Designing a minibinder for a flatworm DDI1-type aspartic peptidase

Our target is a flatworm protein containing a DDI1-type aspartic peptidase domain, and the sequence here may cover only part of the full protein. The site combines hydrophobic strand surfaces, an exposed strand edge, and neighboring loops and helices.

The target sequence: MESAMEYYPETFGEVTMLYVNVEVNGHPIKAFVDSGAQTTIMSTCCAKRCNLERLIDKRWAGMAYGVGTQSIIGRVHQAELKIGKALIPSSFVVLENQPMDLMIGLDMLKRHRCCIDLRNNVLVVGDLATVPFLPESELPTFARHPEQARRPSGSDAVFETLTDEQKVKVTILTSQNIPRTQAITLLKSCGWDTDAAYLKYQHTIP

We start from this 77-residue minibinder: SDYSEELKEFLEEQAEYIQDIFSYLLRYNGGSSASSGKPFVYEFQYEDDDDDESRYFYFIFEVKDGKVVFSGVIPRN

Co-folded model of the target and the binder:
Amino acid sequence: MESAMEYYPETFGEVTMLYVNVEVNGHPIKAFVDSGAQTTIMSTCCAKRCNLERLIDKRWAGMAYGVGTQSIIGRVHQAELKIGKALIPSSFVVLENQPMDLMIGLDMLKRHRCCIDLRNNVLVVGDLATVPFLPESELPTFARHPEQARRPSGSDAVFETLTDEQKVKVTILTSQNIPRTQAITLLKSCGWDTDAAYLKYQHTIP
Amino acid sequence: SDYSEELKEFLEEQAEYIQDIFSYLLRYNGGSSASSGKPFVYEFQYEDDDDDESRYFYFIFEVKDGKVVFSGVIPRN
């Protein structure tokens, strides 16, 4: 069966499968290395498995809307990451429901003066370690992207008449899979209170 | 809006932090059609250490030329 992966741009660059073995608190992690990402991300599942939950700074927690609804659990400011023989301080954002355990972004690559050496197929971590990128046989299964958001159609005219604050509230609701027209109606009926509108929506679900 | 210099600096730091997270989400969860002008919104609760008053902010981002761009911050009342 043919898959969309064979025809999408994800076969360029970001699916080059650059993974390294790392460890946190004795727990092995296959970490994805992506110099195209500005920040380093760990899944909540990985953080729990590695006993990092108490290090998560919840002052950086929040909710993100627009690319689905995404819970941001918080930030780990410093945890020791073992790459080869190197023990390096690492920092990252903990996100709920991520397909990857750990993605090492440009922030960490720069901080530790890393070199992605595709000639020798290694990651050089400053002057501390050199480790191989994993061969294809050891790569984890890459999770598929959710389907792209559809362009709304029937509610566009009404949406464009809204204030910026109202547009934000509509976006919050549509990110939770409420159709735009219904989101606007709910918000109007609830005095533009997103919590009340969402609660009212929940009572209309069979 | 007339925020203190400390709050302004903190809000700017939050905007950078969240911009990077949205760039990641768009890259791995959102896909290219998000460039159709749909705003991305981050809801953040600001708490001073021992203050009993919470302030909420909405950070607005858009996709311009395939990049996530911070558009502004709006207080939630």
């Amino acid at each position: 069966m043919e898959s969309a992966m064979e025809y999408y741009p994800e076969t360029f660059g970001e699916v080059t499968m650059l993974y390294v073995n790392v460890e946190v608190n004795g727990h092995p992690i296959k970490a994805f290395v992506d110099s195209g990402a500005q920040t380093t991300i760990m899944s909540t599942c990985c953080a729990k498995r590695c006993n990092l939950e108490r290090l998560i700074d919840k002052r950086w927690a929040g909710m993100a809307y627009g690319v689905g609804t995404q819970s941001i659990i918080g930030r780990v400011h410093q945890a020791e990451l073992k790459i080869g023989k190197a023990l390096i301080p690492s920092s990252f954002v903990v996100l709920e429901n991520q397909p990857m355990d750990l993605m090492i972004g440009l922030d960490m690559l720069k901080r530790h003066r890393c070199c992605i050496d595709l000639r020798n197929n290694v990651l050089v971590v400053g002057d501390l370690a050199t480790v191989p990128f994993l061969p294809e046989s050891e790569l984890p299964t890459f999770a598929r992207h959710p389907e792209q958001a559809r362009r709304p159609s029937g509610s566009d005219a009404v949406f464009e008449t809204l204030t910026d604050e109202q547009k934000v509230k509509v976006t919050i609701l549509t990110s939770q899979n409420i159709p735009r027209t219904q989101a606007i109606t709910l918000l109007k009926s609830c005095g533009w209170d997103t919590d009340a509108a969402y609660l009212k929506y929940q009572h209309t679900i069979p | 809006s007339d925020y203190s210099e400390e709050l302004k600096e903190f809000l700017e730091e939050q905007a950078e932090y969240i911009q990077d997270i949205f760039s990641y989400l768009l890259r791995y969860n959102g896909g290219s059609s998000a460039s159709s002008g749909k705003p991305f919104v981050y809801e953040f609760q600001y708490e001073d250490d021992d203050d009993d008053e919470s302030r909420y902010f909405y950070f607005i981002f858009e996709v311009k030329d395939g990049k996530v761009v911070f558009s502004g911050v709006i207080p939630r009342n």

All the structures and binding outcomes that follow are computed, and none comes from an experiment.

At the outset, the binder's first helix lies across the site, from target W60 to target F32 and D34. Its first strand pairs with the target's strand edge, binder V41 and E43 making backbone hydrogen bonds with target Y65 and M63. Its other strands reach the target helix carrying E165 and V168. Each round makes swaps in the best design so far and is judged against that design.

1. We begin with I21F and E43Q. Binder I21, on the helix, rests against target I72, V93 and L95, while binder E43 pairs with target M63. Together the swaps are predicted to impair binding severely, and we keep the starting design. The variant cannot be placed reliably, so we have no new contacts to inspect. A phenyl ring may crowd the space isoleucine fills, though E43Q could also contribute.

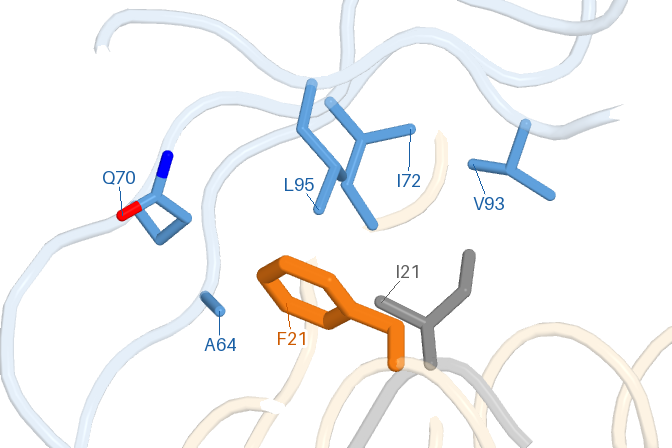
I21F near target I72, V93 and L95, with the old side chain in gray, the new one in orange and target residues in blue. Each close-up shows one of several predicted models, with close polar atoms joined by dashes; only those that persist from model to model count as bonds in the text.

2. Next come Y42F and G72K. On the binder's first strand, Y42 touches target G62, M63 and I72 and hydrogen-bonds to the A61 backbone. Binder G72, on the third strand, has no lasting contact. The pair is computed to be favorable, and we carry both forward. F42 gives up the hydrogen bond but keeps the packing and adds target A64, while K72 forms a salt bridge with target D164. Either a more hydrophobic ring or the new charge pair could explain the gain.

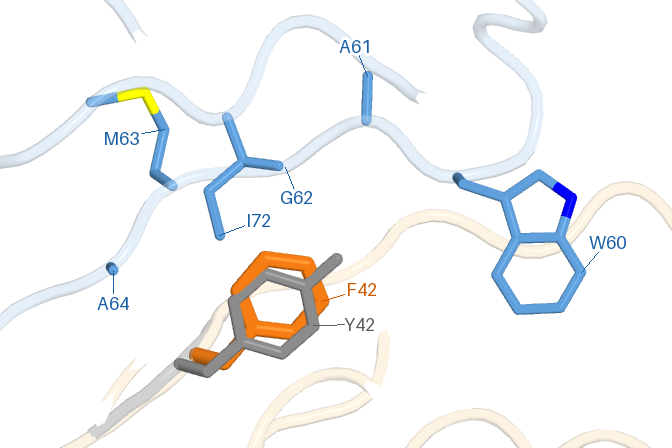
Y42F beside target A61, G62, M63, A64 and I72.

3. Now we try I18M, S33G and P39L. Helix residue I18 only grazes target I72, loop residue S33 has no regular partner, and P39, on the first strand, meets target F159. These swaps are predicted to improve binding, so all three stay. M18 settles against target I72, L39 reaches target K167 as well as F159, and G33 remains unengaged. Binder E43 and N77 also gain hydrogen bonds to target Y65 and E165. Longer nonpolar side chains plausibly close small gaps, but we cannot credit any one swap.

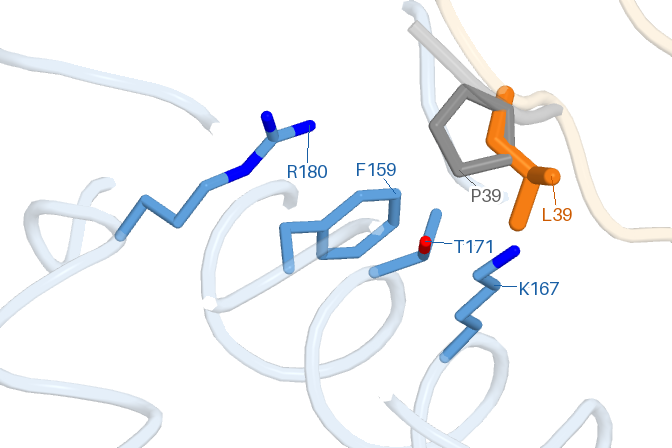
P39L with target F159, K167, T171 and R180.

4. E13R and N29I both fall on the binder's helix, where E13 leans on target W60 and N29 on target V67. Predicted binding is about the same, and neither is kept. R13 mostly withdraws from W60, whereas I29 holds V67 and adds target P99. A small loss and a small gain may cancel.

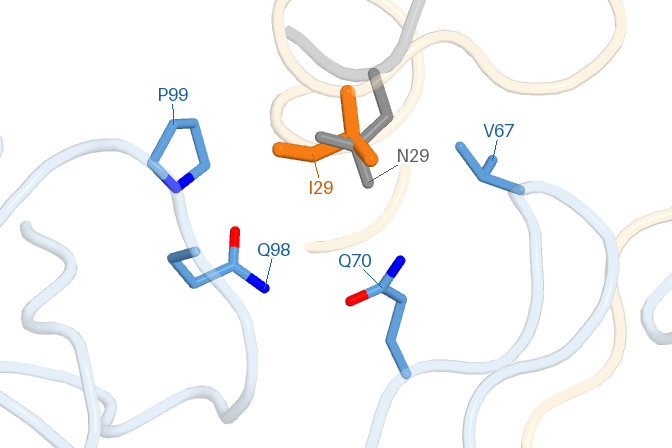
N29I near target V67, Q70, Q98 and P99.

5. F10L and Y17Q remove two aromatic rings from the helix. Both rings touch target W60, and Y17 also meets target R75 and V93. The result is computed to be roughly neutral, so we move on without them. L10 just brushes W60, while Q17 stays on V93 and hydrogen-bonds to R75. The rings seem replaceable, perhaps because new polar contacts compensate.

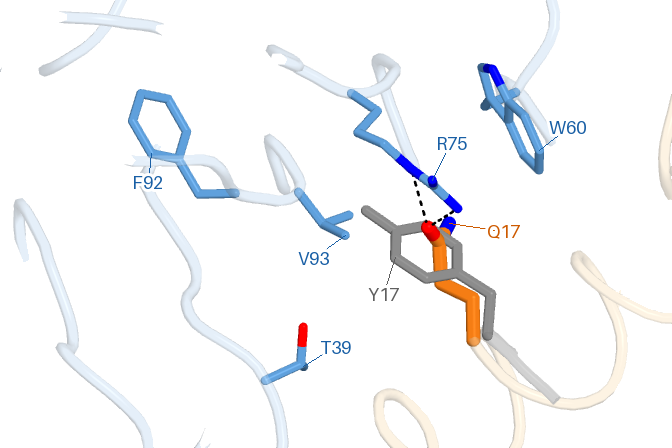
Y17Q among target W60, R75 and V93.

6. Consider F22M with V41A. Binder F22 sits on target A64, and binder V41 nestles among target Y65, V168 and T171. This combination is computed to be unfavorable and is dropped. M22 still reaches A64. A41 keeps its backbone pairing and its contact with Y65, but exchanges V168 and T171 for target I172. Alanine may be too small to fill the space between the target's strand and helix, although losing the F22 ring could matter too.

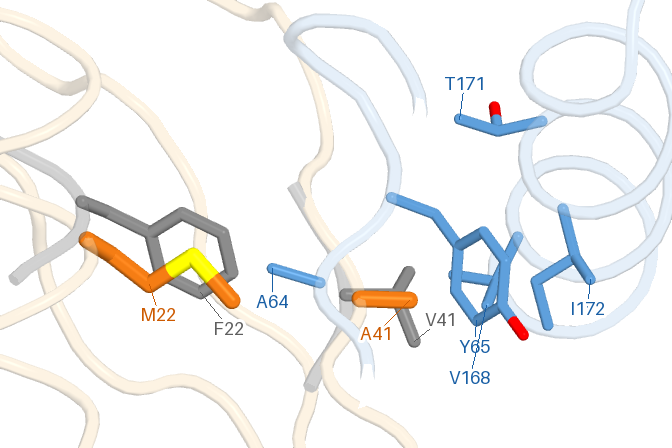
V41A and F22M with target A64, Y65, V168, T171 and I172.

7. This round combines L25A, Y28V and F40Y. Binder L25 touches target V67 and Q70, Y28 lies against target F32 and M100 while hydrogen-bonding to D34, and F40 covers target G66 and V67. The set is predicted to impair binding, and we leave it behind. A25 retains only V67, V28 falls out of contact, and Y40 has the same partners as phenylalanine. Reduced packing along the helix is a possible cause, but the added hydroxyl could carry its own cost.

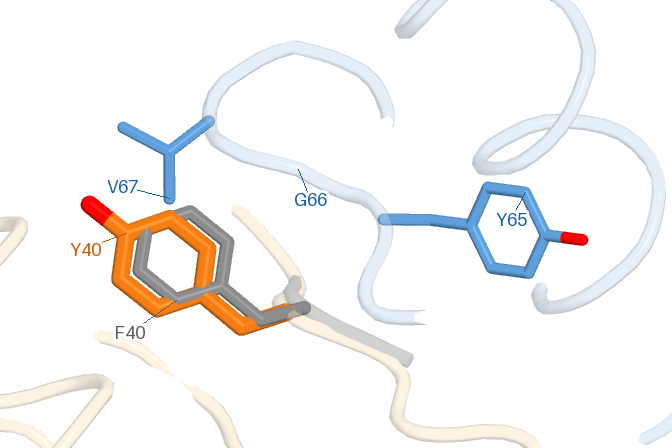
F40Y alongside target Y65, G66 and V67.

8. Y28V returns, now with F44Y. Binder Y28 again starts out against target F32, D34 and M100, while F44, on the first strand, touches target R59 and W60. Computed binding hardly changes, and the best design so far stands. V28 again loses contact, and Y44 hydrogen-bonds to the R59 backbone. Unless that bond masks a loss, this points toward L25A or F40Y as the trouble in the previous round.

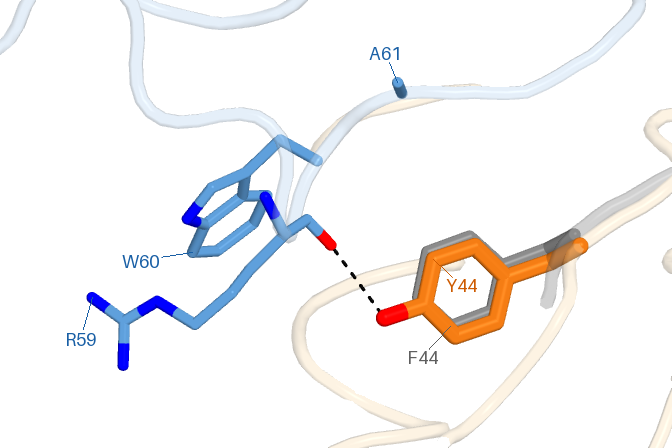
F44Y next to target R59, W60 and A61.

9. We turn to Y24H, L25I and F42Y. Binder Y24 contacts target I41, L95 and M103 and hydrogen-bonds to Q98. L25 meets target V67 and Q70, and F42 lies along target A61 to M63 and I72. The trio is computed to be strongly unfavorable and is discarded. No dependable bound arrangement emerges, so contacts cannot tell us why. The starting design accommodates Y42, which casts more suspicion on the helix swaps. Isoleucine, branching close to the backbone, might fit poorly where leucine sits.

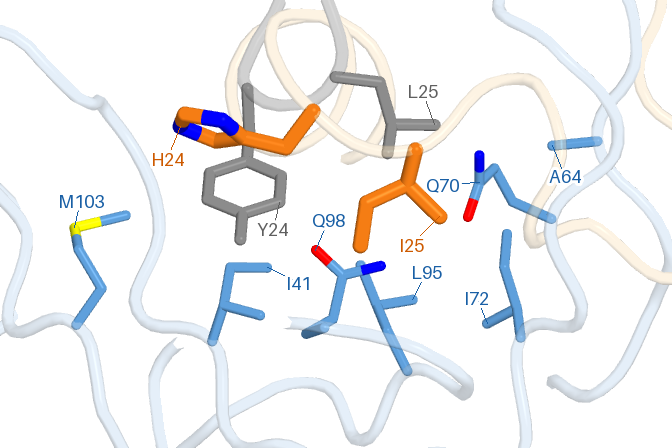
Y24H and L25I, laid onto the earlier design's pose, near target I41, Q70, L95, Q98 and M103.

10. F22W and V41S revisit the binder ring on target A64 and the valine against target Y65, V168 and T171. They are predicted to impair binding greatly, so neither survives. The binder shifts, with W22 only skimming target Y65 and V67, and S41 skimming G62 and M63. The backbone pairing at position 41 disappears, and binder F40 leaves target G66 and V67. A bulkier ring, a small polar residue in a nonpolar niche, or both may dislodge the strand.

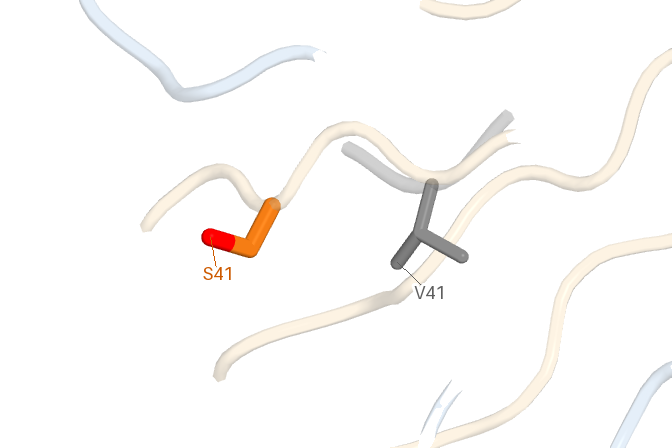
V41S, with the old binder laid onto the new pose and no target residue near enough to draw.

11. Here the swaps are Y24D and R27H. Binder Y24 lies among target I41, L95, Q98 and M103, and R27 touches target G36 and forms a salt bridge with D34. Predicted binding stays about level, and the pair is not adopted. D24 turns to the target's A37 to T39 loop, hydrogen-bonding with Q38 and T39, while H27 hydrogen-bonds to D34. Aspartate is a good acceptor for backbone amides and hydroxyls, so these bonds may repay the lost aromatic packing.

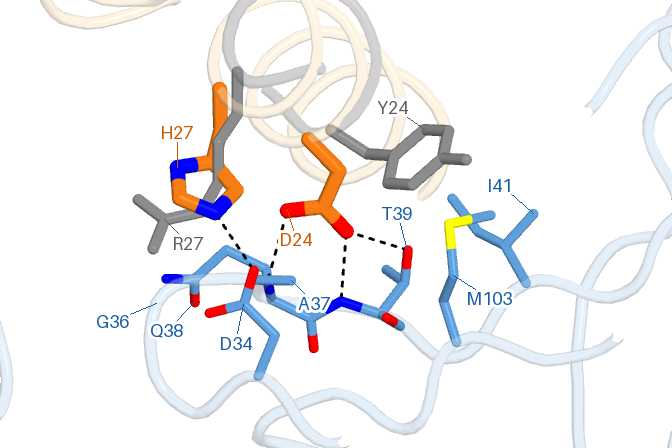
Y24D and R27H by target D34, G36, A37, Q38 and T39.

12. Now take Y17L and K38H. Binder Y17 rests on target W60, R75 and V93, and K38, on the first strand, has only a glancing contact with target G66. The change is computed to be favorable, and both swaps join the best design so far. L17 keeps R75 and V93, H38 hydrogen-bonds to the G66 backbone, and binder Q14 and R27 gain bonds to the backbone of target W60 and G36. Leucine may let the helix seat better. The G66 bond alone is a doubtful explanation, since K38 makes it in rounds 4 and 8 without a net gain.

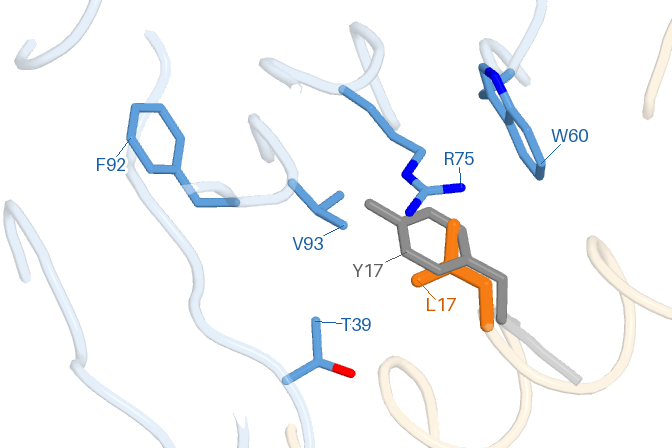
Y17L among target W60, R75 and V93.

13. Next are Q14L, Y28Q and S32P. Binder Q14 touches target W60 and bonds to its backbone, Y28 engages target F32, D34 and M100, and loop residue S32 grazes target Q148. The computed effect is close to neutral, and none is retained. L14 stays on W60 without the bond, Q28 scarcely reaches M100, and P32 has no stable partner. Once more, the Y28 ring appears less important than its contacts suggest.

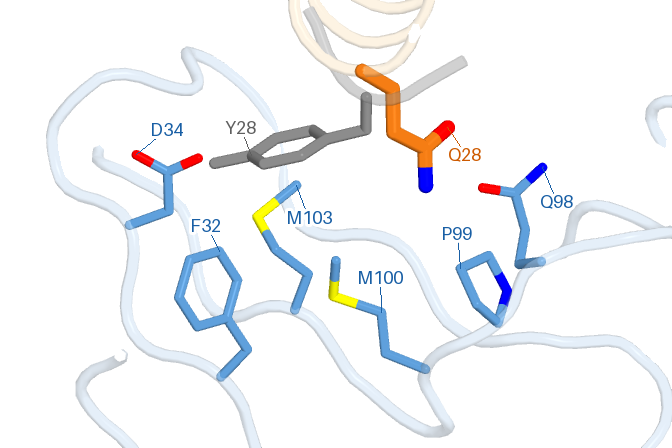
Y28Q near target F32, D34 and M100.

14. S71K and R76K alter the binder's third strand and the loop after it, where neither original residue keeps contact with the target. Binding is predicted to be essentially unchanged, and we keep the design we have. Neither lysine finds a partner, which probably explains the indifference.

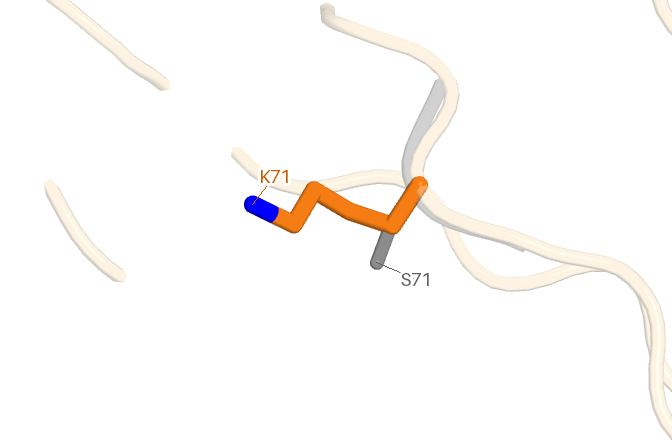
S71K, with no target residue close enough to show.

15. We combine F22M, L26E and Q45V. On the helix, F22 meets target A64 and L26 has no consistent contact, while strand residue Q45 brushes target R59 and A61. The swaps are predicted to impair binding and are set aside. M22 remains on A64, E26 gains a salt bridge with target R151, and V45 lightly touches A61. However, binder E13 and M18 lose target W60 and I72, and Q14 loses its hydrogen bond. A less well seated helix may outweigh the new charge pair, and F22M is a suspect shared with round 6.

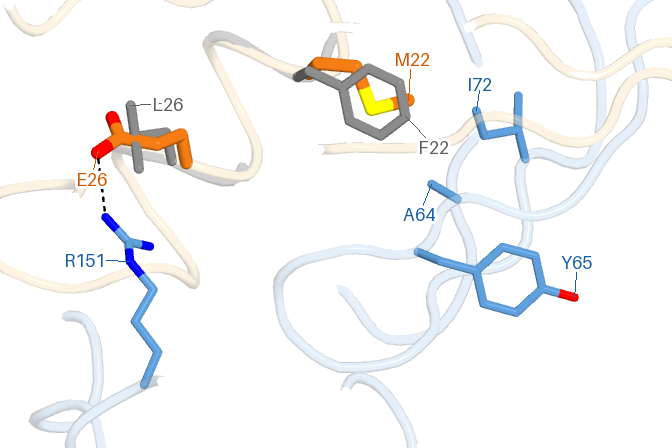
F22M and L26E with target A64, Y65, I72 and R151.

16. F40K and V41A change neighbors on the first strand. Binder F40 covers target G66 and V67, and V41 contacts target Y65, V168 and T171. This pair is computed to be highly unfavorable and is not kept. K40 still touches both partners and bonds to the G66 backbone, while binder H38 loses its own bond there. A41 preserves the backbone pairing, but its side chain meets only V168. Pairing alone seems insufficient without substantial hydrophobic side chains around it.

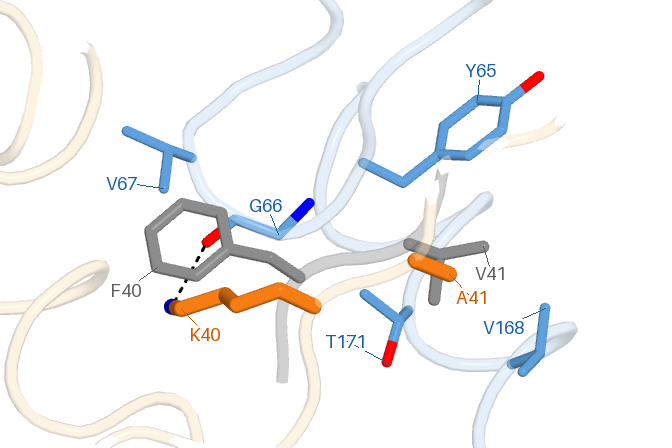
V41A and F40K with target Y65, G66, V67, V168 and T171.

The overall best is the design from round 12, carrying Y17L, I18M, S33G, K38H, P39L, Y42F and G72K. It is predicted to bind far better than the start, and its interface is modelled with confidence.

Its sequence: SDYSEELKEFLEEQAELMQDIFSYLLRYNGGSGASSGHLFVFEFQYEDDDDDESRYFYFIFEVKDGKVVFSKVIPRN

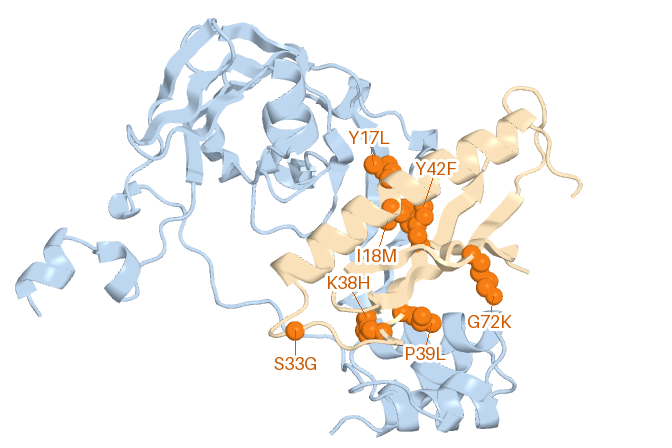
The whole final complex, with the target in pale blue, the binder in pale orange and side chains that differ from the start as orange spheres.

So what does this target want? The predictions favor a helix lying on its hydrophobic surface and a strand paired with target M63 and Y65. Because the swaps come in groups, each preference is an inference. On the binder's strand, the favored pattern is nonpolar: L39, F40, V41 and F42. On its helix, it is medium-sized hydrophobic residues at 17, 18, 21 and 25, with phenylalanine at 22. Around these, the favored design pairs binder K72 with target D164 and binder H38 with the backbone of target G66.

Binder position 28 is permissive, and 24 and 27 can change together when hydrogen bonds replace the old contacts. The predictions argue against shrinking V41 or L25, enlarging I21, replacing F22 with methionine or tryptophan, and making positions 40 to 42 more polar. Above all, they favor preserving the hydrophobic fit where the binder's helix and first strand meet the target.